The target, a cytoplasmic protein from Pseudomonadota, has this sequence: MKPIVWVGSSKDDLRRFPASARSQSGFQLDKVQRGEDPDDWKPMPTIGPGVREIRIREVAGAFRVIYVAQIGQALHVLHCFRKKTERTSLKDLQLARQRLREVMP

The starting binder is an antibody Fv, with each chain numbered sequentially (H: marks heavy-chain residues, L: light-chain residues, and target residues have no prefix): VH: QVQLQQSGPRLVRPSQTLSLTCAISGDSANVKDSVWSWIRQSPSRGLEWLGRTSFLAYWYNDYAVSVKSRITVNPDTSRNQFTLQLNSVTPEDTALYYCARSSPETDSFLIWGQGTLVTVSS VL: QSALTQPASVSGSPGQSITISCTGTSSDMGKMSDVSWYQQHPDKAPKVLLYEDSQRPSGVSSRFSGSKSGNTASLTISGLQAEDQADYHCSSVTSSSKWVFGGGTKLTVL

Computed backbone of the complex, before any changes:
Amino acid sequence: MKPIVWVGSSKDDLRRFPASARSQSGFQLDKVQRGEDPDDWKPMPTIGPGVREIRIREVAGAFRVIYVAQIGQALHVLHCFRKKTERTSLKDLQLARQRLREVMP
Amino acid sequence: QVQLQQSGPRLVRPSQTLSLTCAISGDSANVKDSVWSWIRQSPSRGLEWLGRTSFLAYWYNDYAVSVKSRITVNPDTSRNQFTLQLNSVTPEDTALYYCARSSPETDSFLIWGQGTLVTVSS
Amino acid sequence: QSALTQPASVSGSPGQSITISCTGTSSDMGKMSDVSWYQQHPDKAPKVLLYEDSQRPSGVSSRFSGSKSGNTASLTISGLQAEDQADYHCSSVTSSSKWVFGGGTKLTVL
């Protein structure tokens, strides 16, 4: 079961999700820790190798958890945010890229 | 406006190495700023993504499984360009080759080079 | 061989609507999340029409729309015009983060 490494403010950002989104995020990350795929996810090839986005949709809105699990035998959570539009903002993508750089060997 | 200009030979003999260059120009264009790909097109295979290079903590490459044993995509920061090398070519590598820039915000190829038709024959 | 399946050709009359499908077929494709569509006129490089299933870049007509359900994406062209006669390609990203394209669809405007 892979340990979680929370990069930058990602843990605090997840904790600020509404309770149902936070609970669902934890459930999906627990699956990834066991080597399973999240229920709803996409690859993020423009951020970097092995980077994925977990997609969580509920009444309070659309939420995203960007992670990578190929580095150092750990699950690195790079960025957690609520989508304000249908597309992920450039600011969120650039933050995830920056944090990926920080954890790459 | 970023623009991509391709160059390289149009005829390559079987078993040799196909080499193409994609020069990046325009305001603030930089090889370290994006994901740079090579894509080819043939009647039998349609559009086929071959590989990419991008800069993170170091230069990262990824290649299509079908060509990964023969392909190299190289950045050239001093000339603001990137190159394709495809080793041990056969006539099945005859295609129209494009370089392309992936959008930082999406998984799409927003900017394409003009294309270079490469024929592999003896 | 394409990891994404498109019809080889479609046709329509000016003013009508047509739809082009794009279907992913294998577990190695994973979930077909974000689909892009490209238009290609003869002797030209492809041009993006849609990304993220349905988003239009600046300058692309609202006559082009997209949707996705399960592993099938659709491009719809309404109010068909003569200049829409072209090849149309879909693309997506596999679960191993590799780009793939459909085989392409030739649209003929009669």

Every structure and binding outcome here is predicted by computation rather than measured.

Does H:Ser103Leu/H:Pro104Asn/H:Glu105Asp, in CDR-H3, bring any binding benefit? None: it is predicted to be a large liability. In the starting design, H:Ser103 and H:Pro104 only graze the target, while H:Glu105 forms a salt bridge with Arg87 and rests against Leu90 and Leu93. The shorter aspartate may not reach as well, but this candidate cannot be placed reliably on the target, so the cause is unclear. The starting sequence remains the working design.

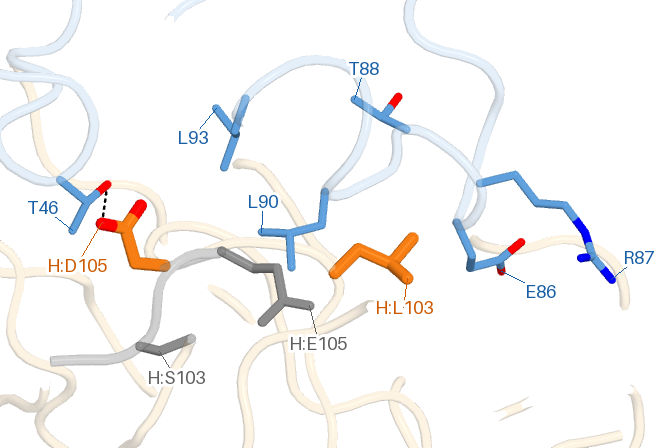
H:Glu105Asp and H:Ser103Leu near Thr46, Arg87, Leu90 and Leu93, with old side chains in gray, new ones in orange and target residues in blue. Here and below, any dashes link polar atoms that lie close in one sampled model; the text goes by what most predictions agree on, which may be fewer bonds.

Does the H:Pro104Leu candidate retain, exceed or fall short of the working design's binding? It is predicted to exceed it. Proline only brushes Thr46, Leu90 and Leu93. Leucine settles against Thr46 and Ile47 in a target loop and Leu93, Gln94 and Arg97 on a helix, and its backbone hydrogen-bonds to Thr46. Elsewhere, H:Asp33 gains a salt bridge with Arg97, while L:Tyr51 loses a hydrogen bond to Arg87. Leucine probably helps by filling the space between loop and helix, and it also offers the backbone NH that proline lacks. The mutation is carried forward.

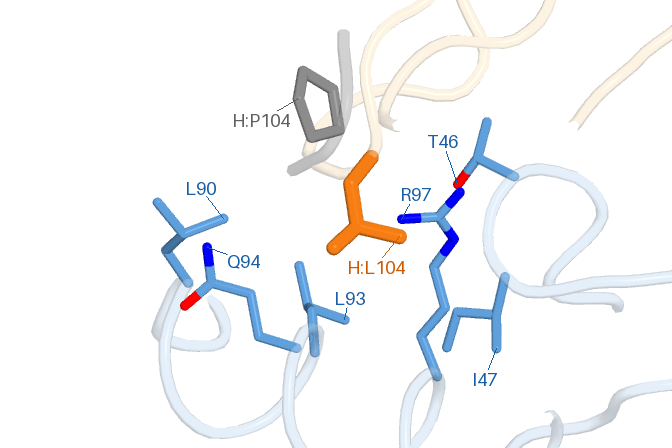
H:Pro104Leu among Thr46, Ile47, Leu93, Gln94 and Arg97.

Does H:Leu104Thr make a better or a worse binder? A far worse one, by prediction. Threonine keeps only faint contact with Thr46 and Leu93, and the backbone hydrogen bond disappears. Arg97 also loses its salt bridge with H:Asp33 and its hydrogen bond to the H:Lys32 backbone. Removing proline therefore seems insufficient: the site appears to need a longer hydrophobic side chain. Leucine stays.

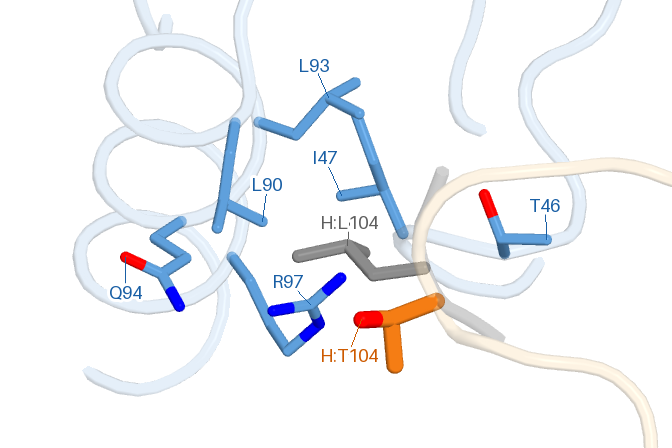
H:Leu104Thr with Thr46, Ile47, Leu93 and Arg97.

Which way does the predicted affinity move with L:Ser33Pro, in CDR-L1? Sharply downward. Both residues lie against Pro43, but the antibody shifts on the target. Arg97 trades its bonds with H:Lys32 and H:Asp33 for hydrogen bonds with H:Ser54, and H:Val35 leaves Thr46. The local contact does not explain the drop, which may instead reflect this wider rearrangement. The working design keeps serine.

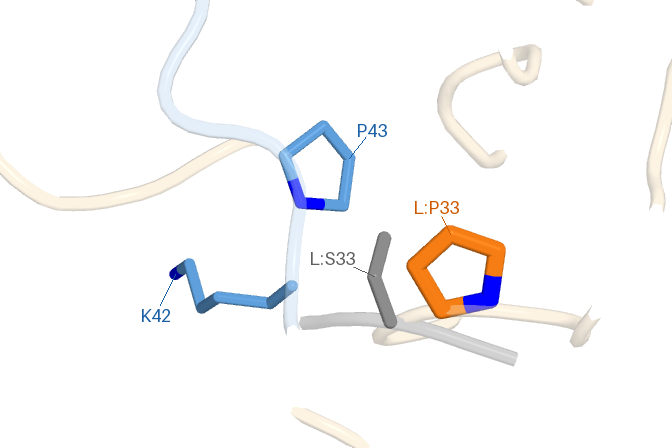
L:Ser33Pro beside Lys42 and Pro43.

Is anything gained from H:Leu56His/H:Ala57Val/H:Tyr60Phe, in CDR-H2? No, modelled binding is much poorer. H:Leu56 sits against a hydrophobic patch of Pro49, Leu100 and Met104. Histidine keeps only Met104 of these, though it adds a hydrogen bond to the Ile47 backbone. H:Val57 reaches Arg101 as well as Met104, H:Phe60 still meets Pro49, and H:Tyr58 loses Met104. Poorer coverage of the patch is a plausible cause, but no single mutation can be blamed. None is kept.

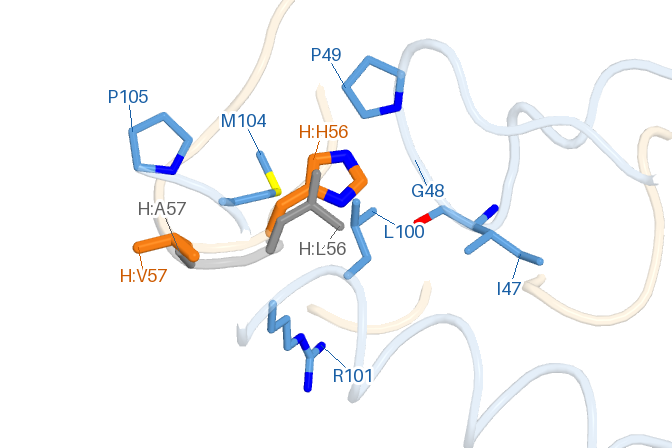
H:Leu56His and H:Ala57Val near Ile47, Pro49, Leu100, Arg101 and Met104.

How does H:Asp107Trp, in CDR-H3, measure up to the working design? Its predicted binding falls far short. Aspartate forms a salt bridge with Lys42 and touches Pro45. Tryptophan spreads over Lys42, Pro43 and Pro45 without the charge pairing, and the antibody moves: H:Leu56 leaves Leu100, and H:Lys32 and H:Asp33 lose their bonds to Arg97. The bulky ring probably cannot fit without displacing other contacts, and aspartate stays.

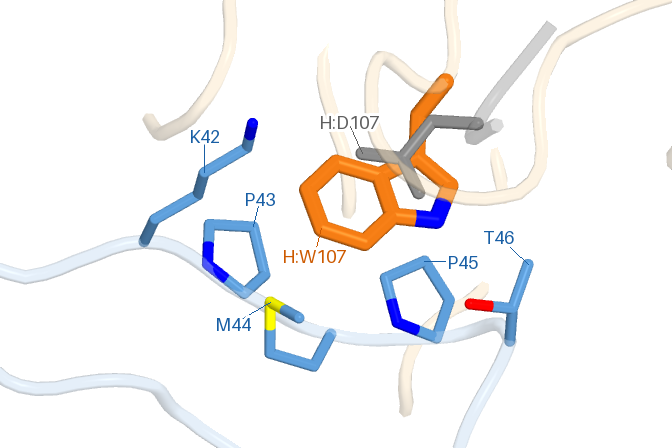
H:Asp107Trp alongside Lys42, Pro43 and Pro45.

Is the binder better or worse with H:Ser103His/H:Glu105Leu/L:Glu52Leu? Worse, according to the prediction. H:His103, like serine, hardly meets Thr46. H:Leu105 exchanges contact with Leu90 for Thr88, Ser89 and Leu93, and L:Leu52 in CDR-L2 lies against Arg87, which glutamate only skimmed. Meanwhile, Arg97 loses its contacts with H:Lys32, H:Asp33 and H:Leu104. That loss, or removing two negative charges near Arg87, may outweigh the new packing. The candidate is set aside.

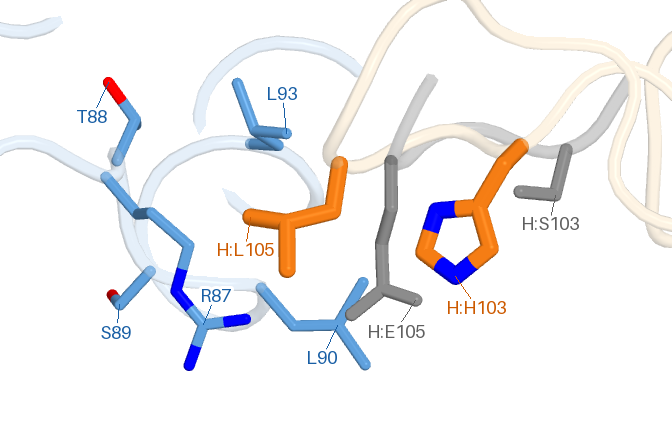
H:Glu105Leu and H:Ser103His with Arg87, Thr88, Ser89, Leu90 and Leu93.

Where does L:Ser97Asp, in CDR-L3, take the computed affinity? Upward. Serine has only glancing contact with Pro43, Pro45 and Gly50, whereas aspartate hydrogen-bonds to the Gly50 backbone. A carboxylate reaches farther than a serine hydroxyl and is a good acceptor for a backbone NH, which likely explains the gain, even though L:Lys31 loses a salt bridge with Asp40. The mutation joins the working design.

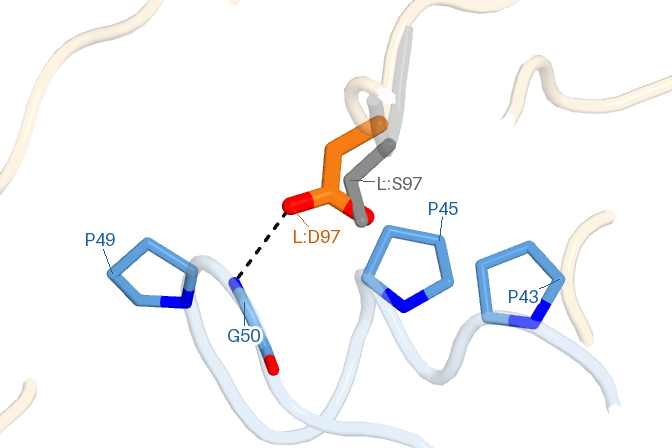
L:Ser97Asp near Pro43, Pro45, Pro49 and Gly50.

Does binding benefit from H:Asp107Ser/L:Gly30Glu/L:Asp53Asn? The prediction shows no real benefit and no harm. H:Ser107 gives up the Lys42 salt bridge and only grazes Pro45 and Thr46. Neither light-chain position has a steady contact before or after. Unless the other mutations compensate, that salt bridge seems dispensable, which supports bulk as the trouble with tryptophan. The working design is unchanged.

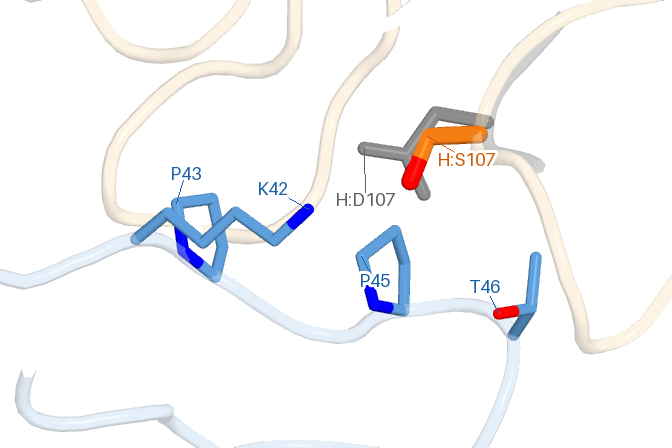
H:Asp107Ser with Lys42, Pro45 and Thr46.

Does L:Trp99Phe, in CDR-L3, match, beat or trail the working design? It trails far behind in predicted binding. Both rings rest on Pro45, and the candidate even gains salt bridges from H:Glu105 to Arg87 and from L:Lys31 to Asp40. The contacts do not explain this result. Perhaps the larger ring supports the neighboring antibody loops. Tryptophan is retained.

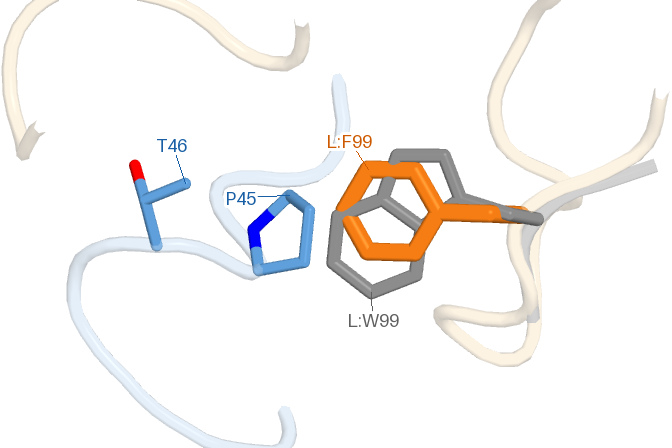
L:Trp99Phe beside Pro45 and Thr46.

Would H:Lys32Arg/H:Tyr60Ala/L:Thr94Glu give a stronger or a weaker binder? A much weaker one is expected. In CDR-H1, H:Arg32 lacks the backbone hydrogen bond that lysine makes to Arg97. H:Ala60 has no ring to lay against Pro49, and L:Glu94 loses threonine's faint contact with Pro43. The antibody repositions, pulling H:Val35 off Thr46 and H:Leu56 off Pro49. Uncovering Pro49 may matter, but the three effects cannot be separated. All three mutations are dropped.

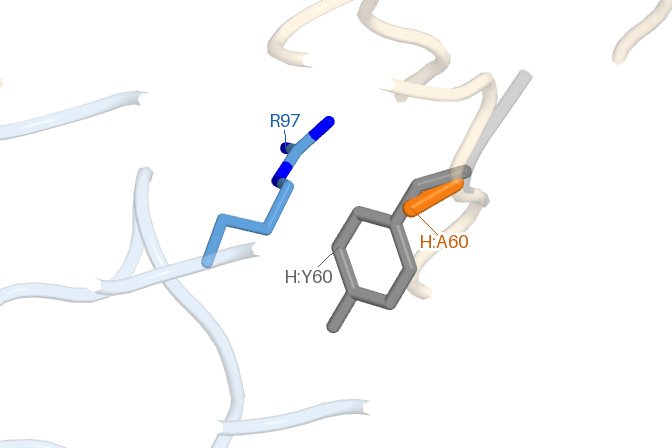
H:Tyr60Ala near Arg97, with the old binder laid onto the new pose.

In which direction does L:Gln55Ala, in CDR-L2, move the modelled affinity? Neither: it stays about level. In the working design, glutamine only just reaches Glu86, and alanine has no lasting contact. So marginal an interaction probably contributes little. Glutamine remains.

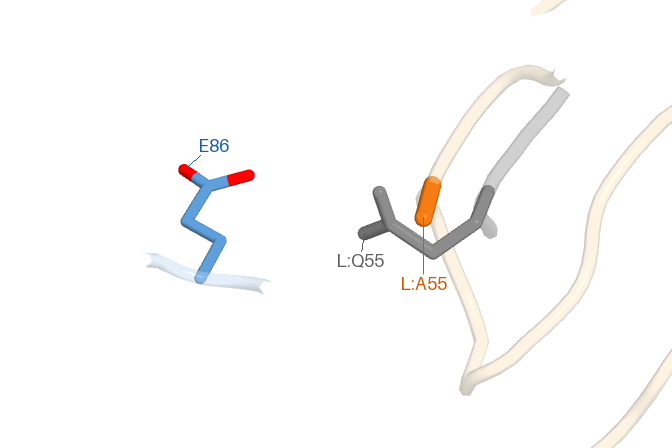
L:Gln55Ala next to Glu86.

Is there any advantage in H:Ser54Gln/H:Ala57Thr/L:Lys31Arg? Yes, a predicted gain in binding. In CDR-H2, H:Ser54 has no steady contact, while the longer glutamine hydrogen-bonds to the backbone of Pro45 and Thr46. H:Thr57 keeps Met104 and adds Arg101. In CDR-L1, L:Arg31 replaces lysine's hydrogen bond to the Trp41 backbone with a salt bridge to Asp40.

The neighbors adjust: the H:Phe55 backbone switches its hydrogen bond from Arg97 to Arg101, H:Arg52 loses its bond to Pro45, and H:Leu56 leaves Leu100. The new polar contacts plausibly outweigh the losses, but the credit belongs to the set, and all three mutations are carried forward.

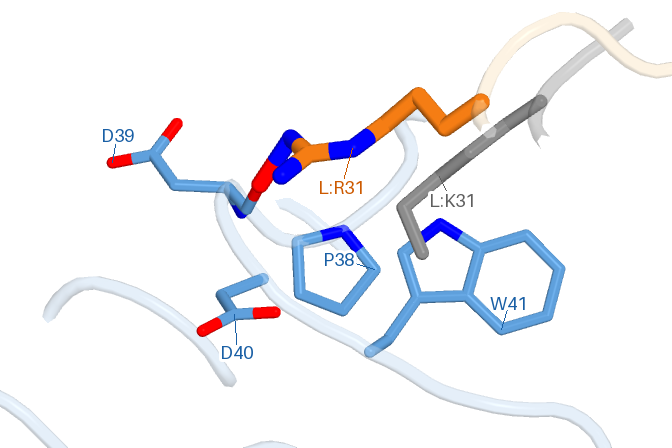
L:Lys31Arg near Asp39, Asp40 and Trp41.

Does L:Asp97Leu preserve, surpass or fall short of the working design's binding? It is computed to fall far short. Aspartate touches Pro45 and hydrogen-bonds to the Gly50 backbone. Leucine contacts Pro43, Pro45, Gly50 and Val51, but its side chain cannot make that bond, and H:Gln54 also loses its bond to Pro45. This spot seems to favor a hydrogen-bond acceptor over added hydrophobic surface, and aspartate stays.

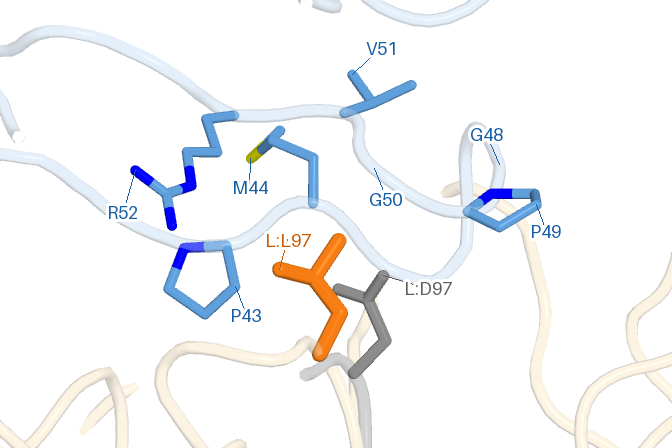
L:Asp97Leu with Pro43, Pro49, Gly50 and Val51.

Does L:Thr94Ser, in CDR-L3, improve or impair the binder? Neither: predicted binding stays comparable. Both residues merely skim Pro43, so threonine's methyl group appears to matter little. Elsewhere, H:Asp107 gains contact with Pro45 and L:Arg31 loses its Asp40 salt bridge. The working design keeps threonine.

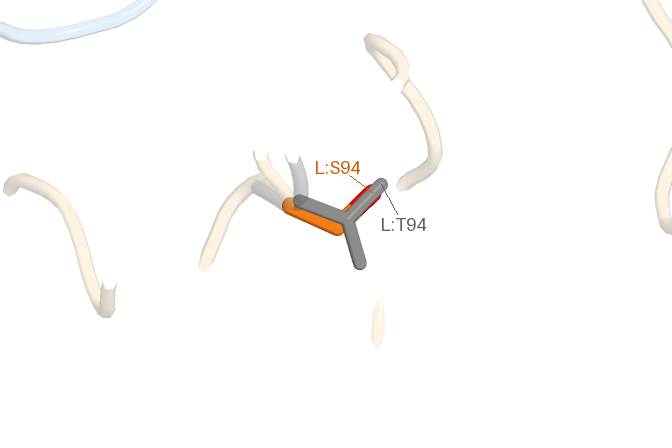
L:Thr94Ser, with no target residue close enough to be drawn.

Which way does predicted affinity go when L:Ser33Pro is made in the present working design? Nowhere much: it stays put. Proline keeps serine's contact with Pro43 and adds Lys42, while L:Arg31 comes to rest on Trp41. This time the antibody holds its position, perhaps steadied by the mutations adopted since the earlier attempt. The same mutation can thus be costly in one background and harmless in another. It is not adopted.

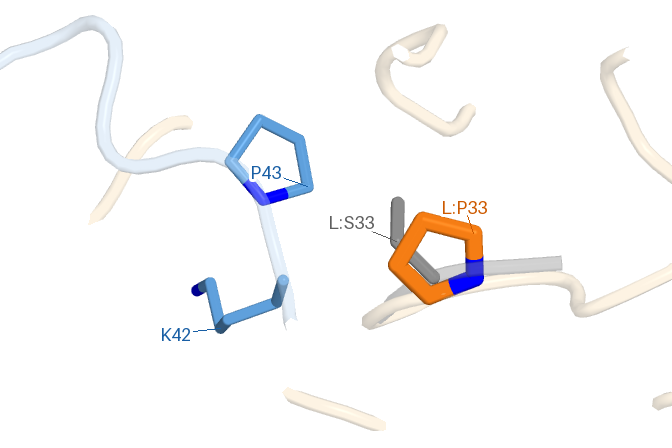
L:Ser33Pro with Lys42 and Pro43.

The best design overall carries H:Ser54Gln/H:Ala57Thr/H:Pro104Leu/L:Lys31Arg/L:Ser97Asp and is predicted to bind far better than the start, with a confidently modelled interface. Its sequence is: VH: QVQLQQSGPRLVRPSQTLSLTCAISGDSANVKDSVWSWIRQSPSRGLEWLGRTQFLTYWYNDYAVSVKSRITVNPDTSRNQFTLQLNSVTPEDTALYYCARSSLETDSFLIWGQGTLVTVSS VL: QSALTQPASVSGSPGQSITISCTGTSSDMGRMSDVSWYQQHPDKAPKVLLYEDSQRPSGVSSRFSGSKSGNTASLTISGLQAEDQADYHCSSVTSSDKWVFGGGTKLTVL

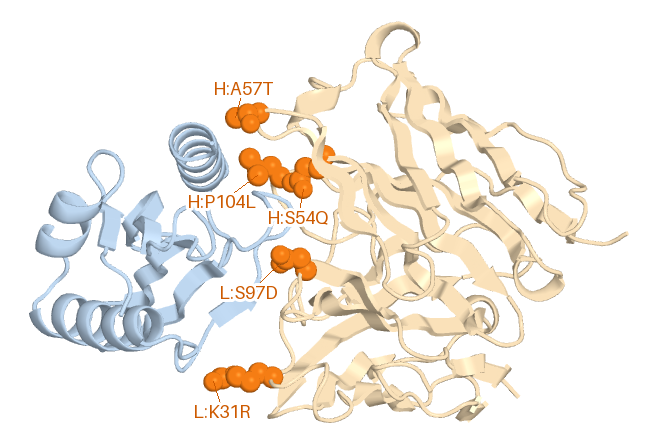
The whole final complex, with the target in pale blue, the binder in pale orange and side chains that differ from the start as orange spheres.

What, then, does this target want from a binder? The predictions most clearly favor a hydrophobic side chain like H:Leu104 between Ile47 and the helix bearing Leu93 and Arg97, an acceptor like L:Asp97 at the Gly50 backbone, and the large ring of L:Trp99 at Pro45. Each is supported by a single mutation.

Evidence from combined mutations is less direct. It favors covering Pro49 and Met104 with hydrophobic or aromatic side chains such as H:Leu56, H:Tyr58 and H:Tyr60, and it favors H:Gln54, H:Thr57 and L:Arg31 as a group. In the best model, acidic residues also meet the target's positive charges: H:Asp33 pairs with Arg97, L:Asp34 with Lys42 and Arg55, and L:Glu52 with Arg87.

The predictions disfavor a small polar replacement for H:Leu104, a bulky one for H:Asp107, a hydrophobic one for L:Asp97 and a smaller ring for L:Trp99. L:Gln55 and L:Thr94 tolerate trimming, while proline in place of L:Ser33 depends on the background. Extra contact alone is a poor guide, especially when it costs a hydrogen bond to the target's backbone or shifts the whole antibody.